The target was a DUF1934 family protein from Savagea.

Target sequence: MEQAIQLKIRSLIQHPGHEPMIEYQKVAGTLFKKARSTYIRYDDRMSGEVIQTTLKVSERELVIFRKGAVTMKLPLTIGLRRAATYSNNGMNMQLESEAERLLVRREEDQYSIDVTYHLYANEDKLGTYELALTYTEATK

Starting nanobody, numbered sequentially along the chain: QVQLQESGGGLVQAGGSLRLSCAASGNTFGGLFMGWYRQAPGKEREFVAGIAASSTQYADSVKGRFTISRDNAKNTVYLQMNSLKPEDTAVYYCAAPGFGGIPRYWGQGTQVTVSS

All structures and outcomes here were computed, so better and worse refer to predictions, not measured affinities.

The first variant was T28S+F33I+G98R. In CDR1, T28 had rested on the target's M21 and F33 on its Y86, N88 and M91, while G98 in CDR3 only grazed I13 and E23. As a result of these changes, predicted affinity decreased, and the starting design remained the reference. R98 made a salt bridge to the target's E23, but the pose shifted, S28 nearly let go of M21, and I33 traded Y86 and N88 for L126. The new ion pair apparently did not repay the lost CDR1 packing.

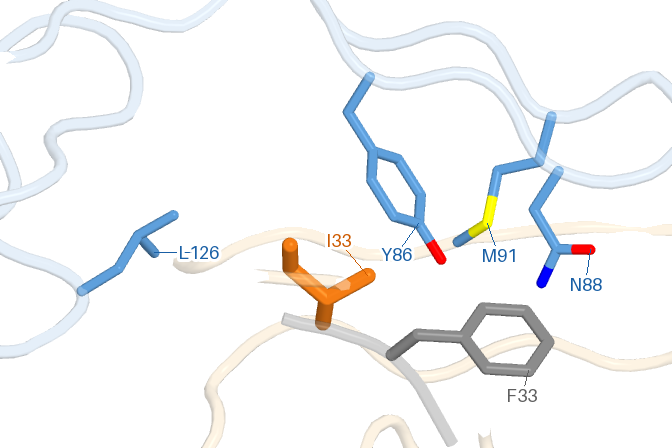
F33I is shown near target Y86, N88, M91 and L126, with the old side chain gray, the new one orange and target residues blue. The close-ups each come from a single predicted structure, whose polar contacts are dashed; only those that persist from model to model count as bonds in the text.

G30T+I102R changed a CDR1 glycine that brushed the target's H15 and L126, and a CDR3 isoleucine packed against its D44, M46, I51 and R66. Seemingly, this variant's predicted affinity was far lower than the reference's. No reliable pose emerged, so contacts could not explain the loss or assign it to either change.

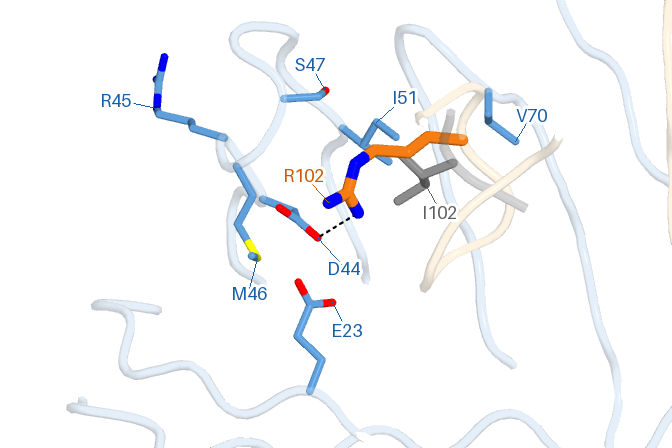
I102R is shown with target D44, M46, S47 and I51.

In G26R+F29I+G100R, the old G26 had hydrogen-bonded through its backbone to the target's H18, F29 had skimmed H15, and G100 had sat loosely by R66, V70, M72 and Y86. With these changes made, binding was predicted to be poorer. R100 formed salt bridges with the target's E23 and D44, but R26 found no steady partner and I29 scarcely reached H18. The pose moved, perhaps to accommodate a long side chain where there had been none.

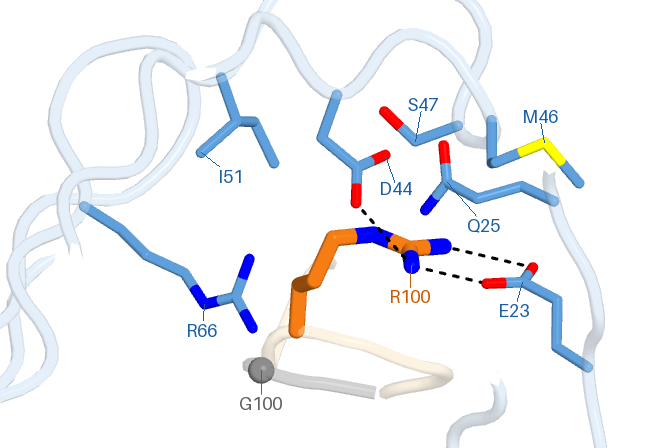
G100R is shown with target E23, D44, I51 and R66.

Q57D+I102R paired the same arginine with a CDR2 change. Q57 had lain on the target's G90 and M91, hydrogen-bonding to the G90 backbone, and I102 had occupied the patch around I51. Honestly, the mutant looked like a large step backward in the prediction. D57 bonded to the target's N92 backbone and R102 to S47, without a salt bridge. In the shifted pose, binder L32, F33 and F47 lost their respective contacts with target Y86, N88 and N89, which the new bonds may not have offset.

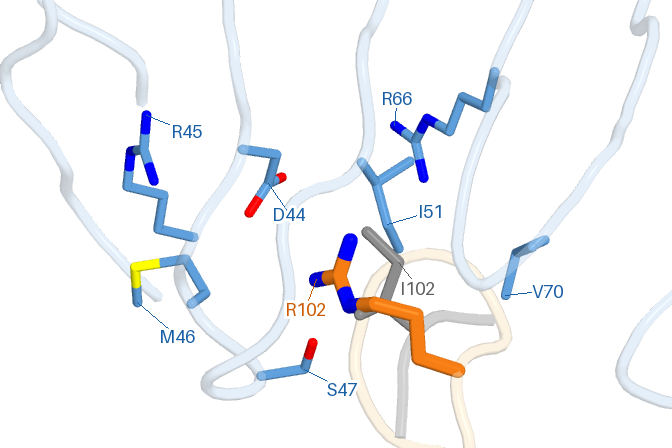
I102R is shown with target S47, I51 and V70.

I102T+R104Y+Y105T rewrote the end of CDR3. Besides I102's packing, it altered R104, salt-bridged to the target's E23 and D44, and Y105, which lay on M21 and bonded to E23. Swapping these in left a much weaker predicted binder, with no dependable pose. Removing so many contacts together plausibly left the loop unanchored.

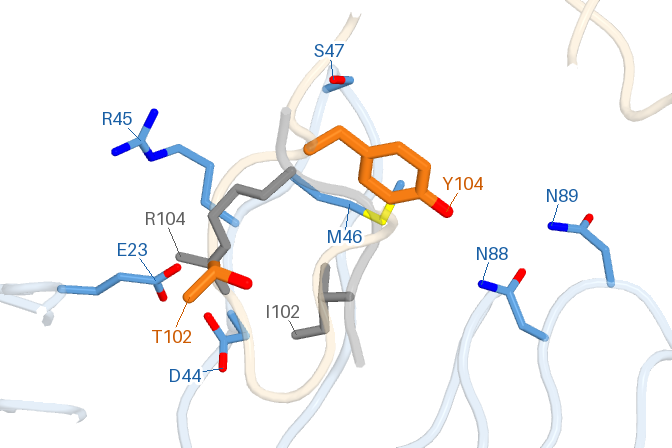
I102T and R104Y are shown near target E23, D44 and M46, with the variant laid onto the earlier design's pose.

F99L+I102R changed the isoleucine beside the target's I51 along with F99, whose CDR3 ring packed against S11, I13, Y117, Y129, E130 and L131. As a result, predicted affinity fell steeply. The complex could not be modelled with confidence. Leucine may have been too small to replace the ring, although its effect was not isolated.

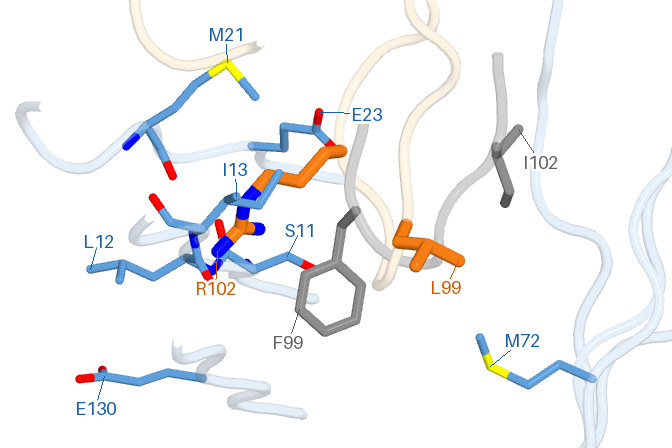
F99L and I102R are shown with target S11, I13, E23 and E130, with the variant laid onto the earlier design's pose.

N27L+R104K replaced a CDR1 asparagine lightly touching the target's H15, H18, E19 and M21, and the arginine bridging E23 and D44. The variant's computed affinity seemed far below the reference's. K104 kept only the E23 salt bridge, L27 made little contact, and the pose shifted. Lysine's single amino group probably spanned two carboxylates less well than arginine's broad guanidinium.

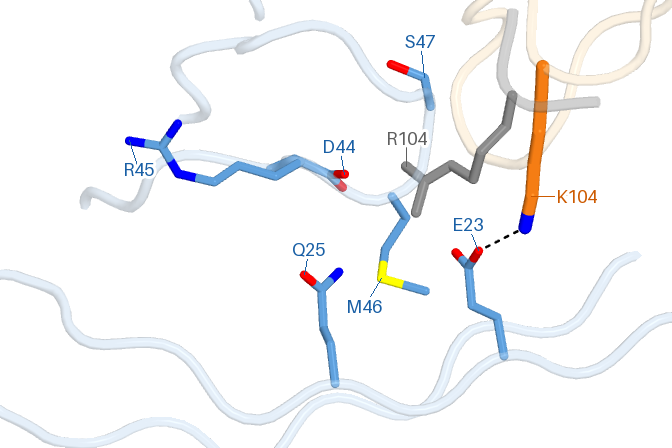
R104K is shown with target E23 and D44.

For F29H+P103S, the old residues were F29, just grazing the target's H15, and P103 in CDR3, resting on its M46. Once these changes were made, binding was expected to be much poorer. H29 gained a backbone bond to the target's H15 and S103 a bond to S47, but the binder moved and Q57 lost its hold on G90. Trading proline for serine may have loosened CDR3; the new contacts themselves did not explain the drop.

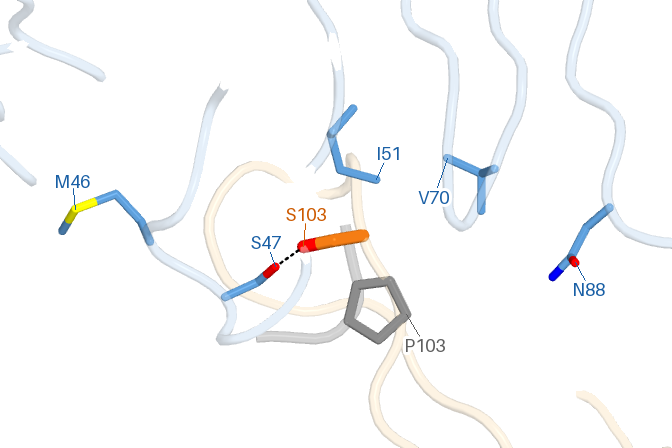
P103S is shown with target M46, S47 and N88.

Q57N+P103Y shortened the glutamine bonded to the target's G90 backbone and replaced the proline on M46. Frankly, the prediction looked like a major setback. N57 bonded to the target's N92 backbone and Y103 packed on N88, while binder L32, F33 and F47 lost contact with Y86, N88 and N89. That exchange offered no clear reason for so large a loss.

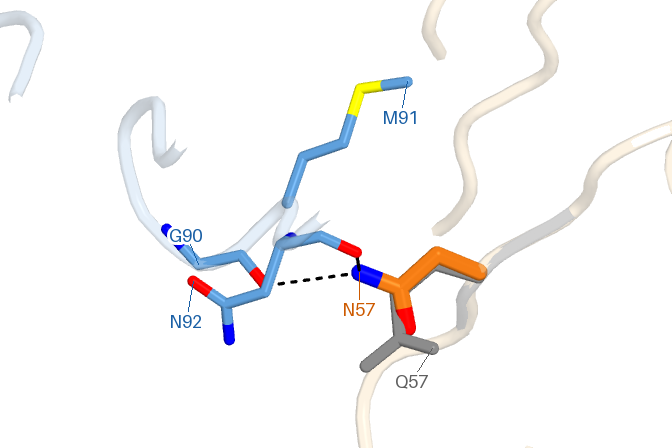
Q57N is shown with target G90, M91 and N92, with the old binder laid onto the new pose.

I102S+P103Y changed neighboring CDR3 residues, both of which had leaned on the target's M46, with I102 also touching D44, I51 and R66. Swapping in this pair gave a stronger predicted binder, which became the reference. S102 hydrogen-bonded to the target's S47, Y103 packed on N88, and binder F33 gained M93 and L95. The contacts lost by L32, F33 and F47 in the previous variant went here too, so they were evidently dispensable. Tyrosine may have fitted better beside a polar residue at 102, though Q57 was also intact this time.

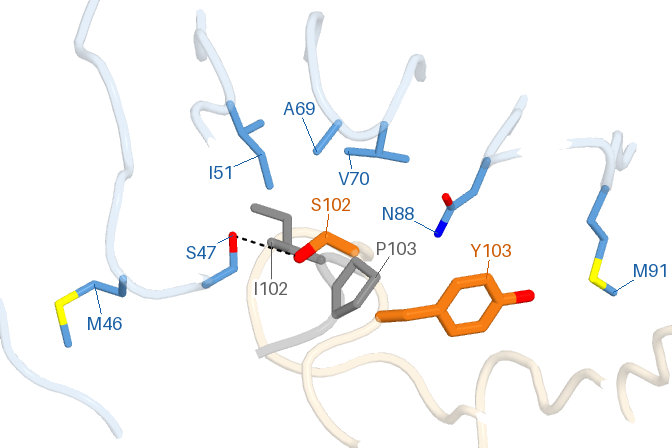
I102S and P103Y are shown with target M46, S47, I51 and N88.

S55L+G100S+S102R was built on that reference, where S55 in CDR2 bonded to the target's N122, G100 hovered near I51, R66, V70 and M72, and S102 bonded to S47. As a result of the three changes, predicted affinity increased, and all were carried forward. L55 packed on the target's M93, A121 and N122, and S100 bonded to D44. R102 formed a salt bridge with D44 and hydrogen bonds to the backbone of D44, M46 and E49, a good match for this acidic stretch. Arginine at 102 had appeared only in losing variants before, so its value probably depended on neighbors such as S100 and Y103.

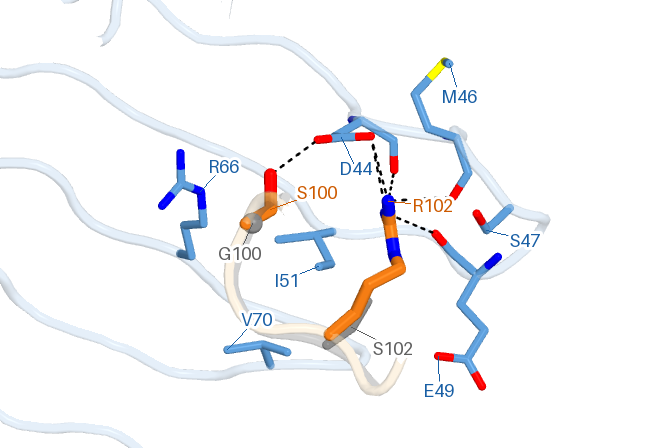
S102R and G100S are shown with target D44, M46, E49, I51 and R66.

N27D+G50N changed N27, by then packed on the target's H18 and bonded to the E19 backbone, and G50 in CDR2, barely in contact with M91 and M93. Seemingly, predicted affinity was far lower than the reference's. With no trustworthy pose, the cause was uncertain: aspartate cannot donate asparagine's side-chain hydrogen bond, and position 50 may have lacked room.

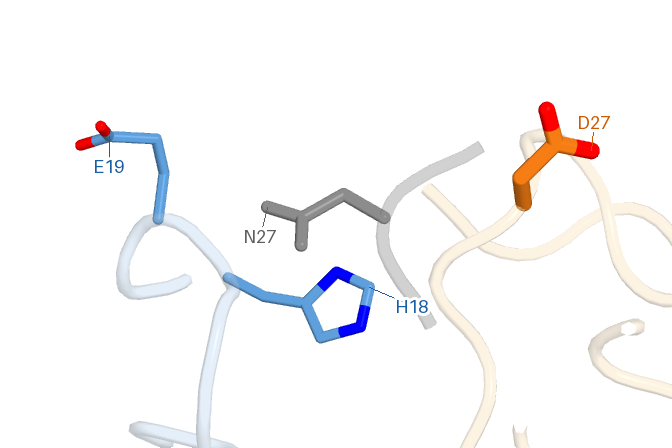
N27D is shown with target H18 and E19, with the variant laid onto the earlier design's pose.

F29S+Q57D replaced a phenylalanine that hardly touched the target's H18, and a glutamine bonded to the G90 and N92 backbones and packed on M91 and N92. With both made, binding was predicted to be better, and this variant became the reference. S29 settled against the target's H15, while D57 kept just the N92 bond. Binder N27 gained a hydrogen bond to H15, and S100 one to R66. Shedding an underused ring may have let CDR1 sit closer, with the aspartate perhaps merely tolerated.

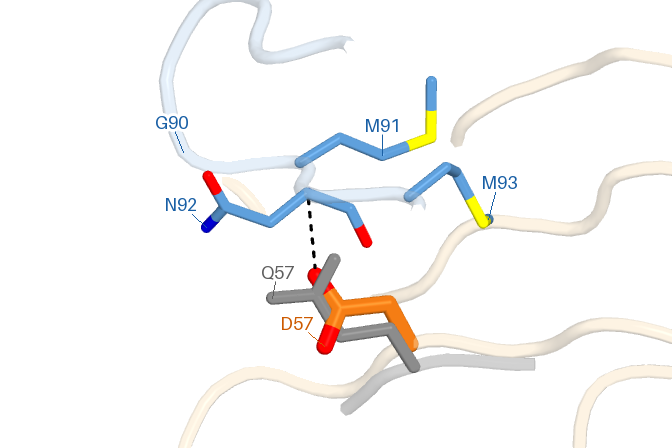
Q57D is shown with target G90, M91 and N92.

F99Y+R102K made two conservative changes. F99 now lay across the target's S11, L12, I13, M21, I22 and E23, and R102 held D44 and the E49 backbone. Honestly, the modelled mutant looked like a big step backward. Y99 bonded to the target's E130 backbone but left M21, I22 and E23. K102 paired with E49 instead of D44, and binder S100 lost both its hydrogen bonds. The added hydroxyl may have repositioned the ring, and lysine probably could not sustain arginine's network.

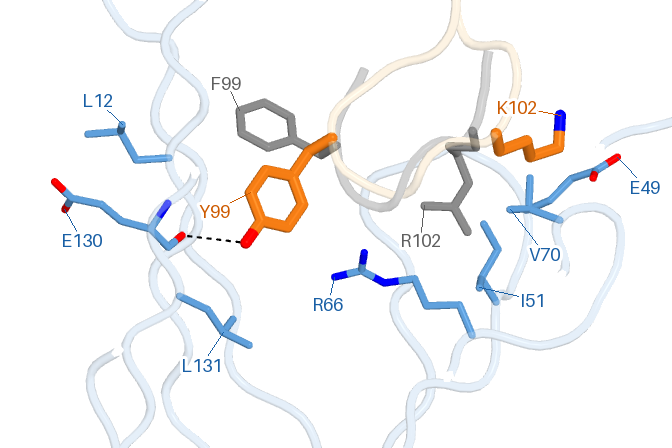
F99Y and R102K are shown with target L12, E49, I51 and E130.

F33Y+F99R+S100L altered F33, packed on the target's Y86 and M91; F99, on the strands around I13; and S100, bonded to D44 and R66. Swapping these in left a far weaker binder in the prediction. Y33 added hydrogen bonds to the target's Y86 and N88, and R99 salt bridges to E23 and D44, but R99 abandoned the I13 patch and L100 could only pack. Binder N27 also lost H15, H18 and E19. The polar gains apparently could not replace the ring's packing and these bonds.

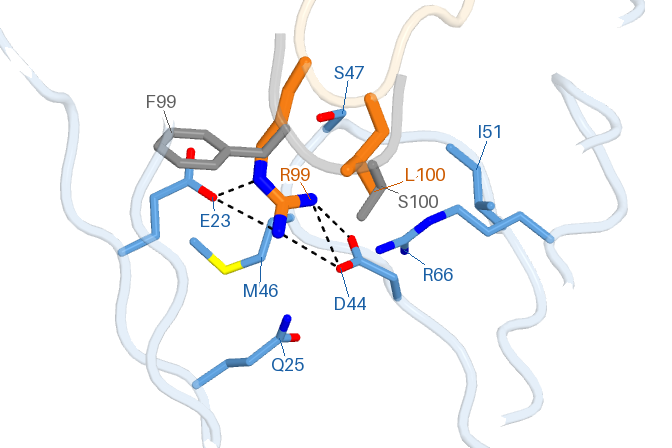
F99R and S100L are shown with target E23, D44, M46, I51 and R66.

In F33L+G101H+Y105G, the old F33 had covered the target's Y86 and M91, G101 had made backbone bonds to Y86 and N88, and Y105 had only brushed M21. As a result of these changes, predicted affinity decreased. L33 retained only Y86, G105 had no stable contact, and H101 turned to the target's E23 and S47. Adding a side chain at 101 likely rearranged the loop, and binder N27 again lost its grip.

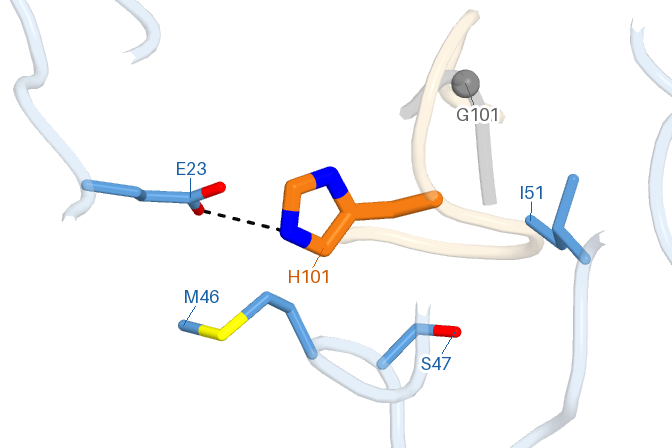
G101H is shown with target E23, M46 and S47, with the old binder laid onto the new pose.

P97V+F99N changed a CDR3 proline just touching the target's Y86, and the phenylalanine spanning I13 and M21. This variant's predicted affinity appeared far lower than the reference's. V97 packed on the target's Y86 and N99 bonded to E23, but N99 kept only I13 and M21 as packing partners, and binder N27 came away once more. A small amide was probably a poor substitute for the ring.

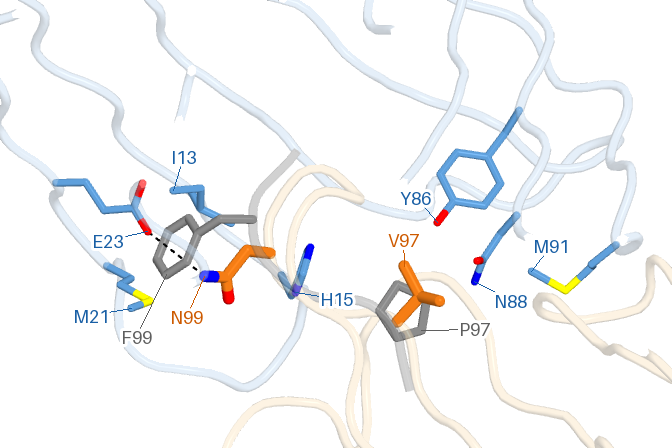
F99N and P97V are shown with target I13, M21, E23 and Y86, with the old binder laid onto the new pose.

The best design overall was the F29S+Q57D variant, carrying F29S+S55L+Q57D+G100S+I102R+P103Y relative to the start. It was predicted to bind far better than the starting nanobody, with a confidently modelled interface.

Final sequence: QVQLQESGGGLVQAGGSLRLSCAASGNTSGGLFMGWYRQAPGKEREFVAGIAASLTDYADSVKGRFTISRDNAKNTVYLQMNSLKPEDTAVYYCAAPGFSGRYRYWGQGTQVTVSS

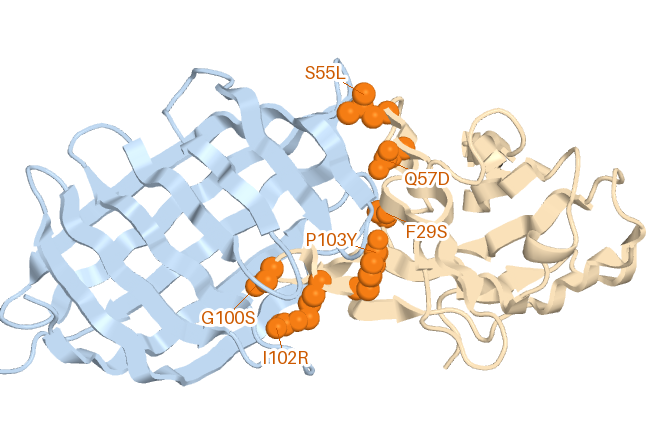
The whole final complex is shown with the target pale blue, the binder pale orange and side chains that differ from the start as orange spheres.

For this target, the predictions favored a CDR3 with phenylalanine at 99 on the strands around I13 and M21, a small hydrogen-bonding serine at 100 for D44 and R66, and glycine at 101 with its backbone against Y86 and N88. With these they favored arginine at 102 for the target's D44 to E49 stretch, and tyrosine at 103 on N88 and M91. In CDR1 they favored G26, N27 and a small residue at 29 along the target's H15 to E19 loop, and phenylalanine at 33 on Y86 and M91. In CDR2, leucine at 55 covered the target's A121 and N122, and a polar residue at 57 met the N92 backbone.

The predictions went against variants that replaced F99, N27 or F33, put bulk at 100 or 101, or exchanged an interface arginine for lysine, and extra salt bridges alone were no guarantee of a gain. Since every change came in combination, these preferences were inferences, and those at 57, 102 and 103 appeared to depend on the rest of the binder.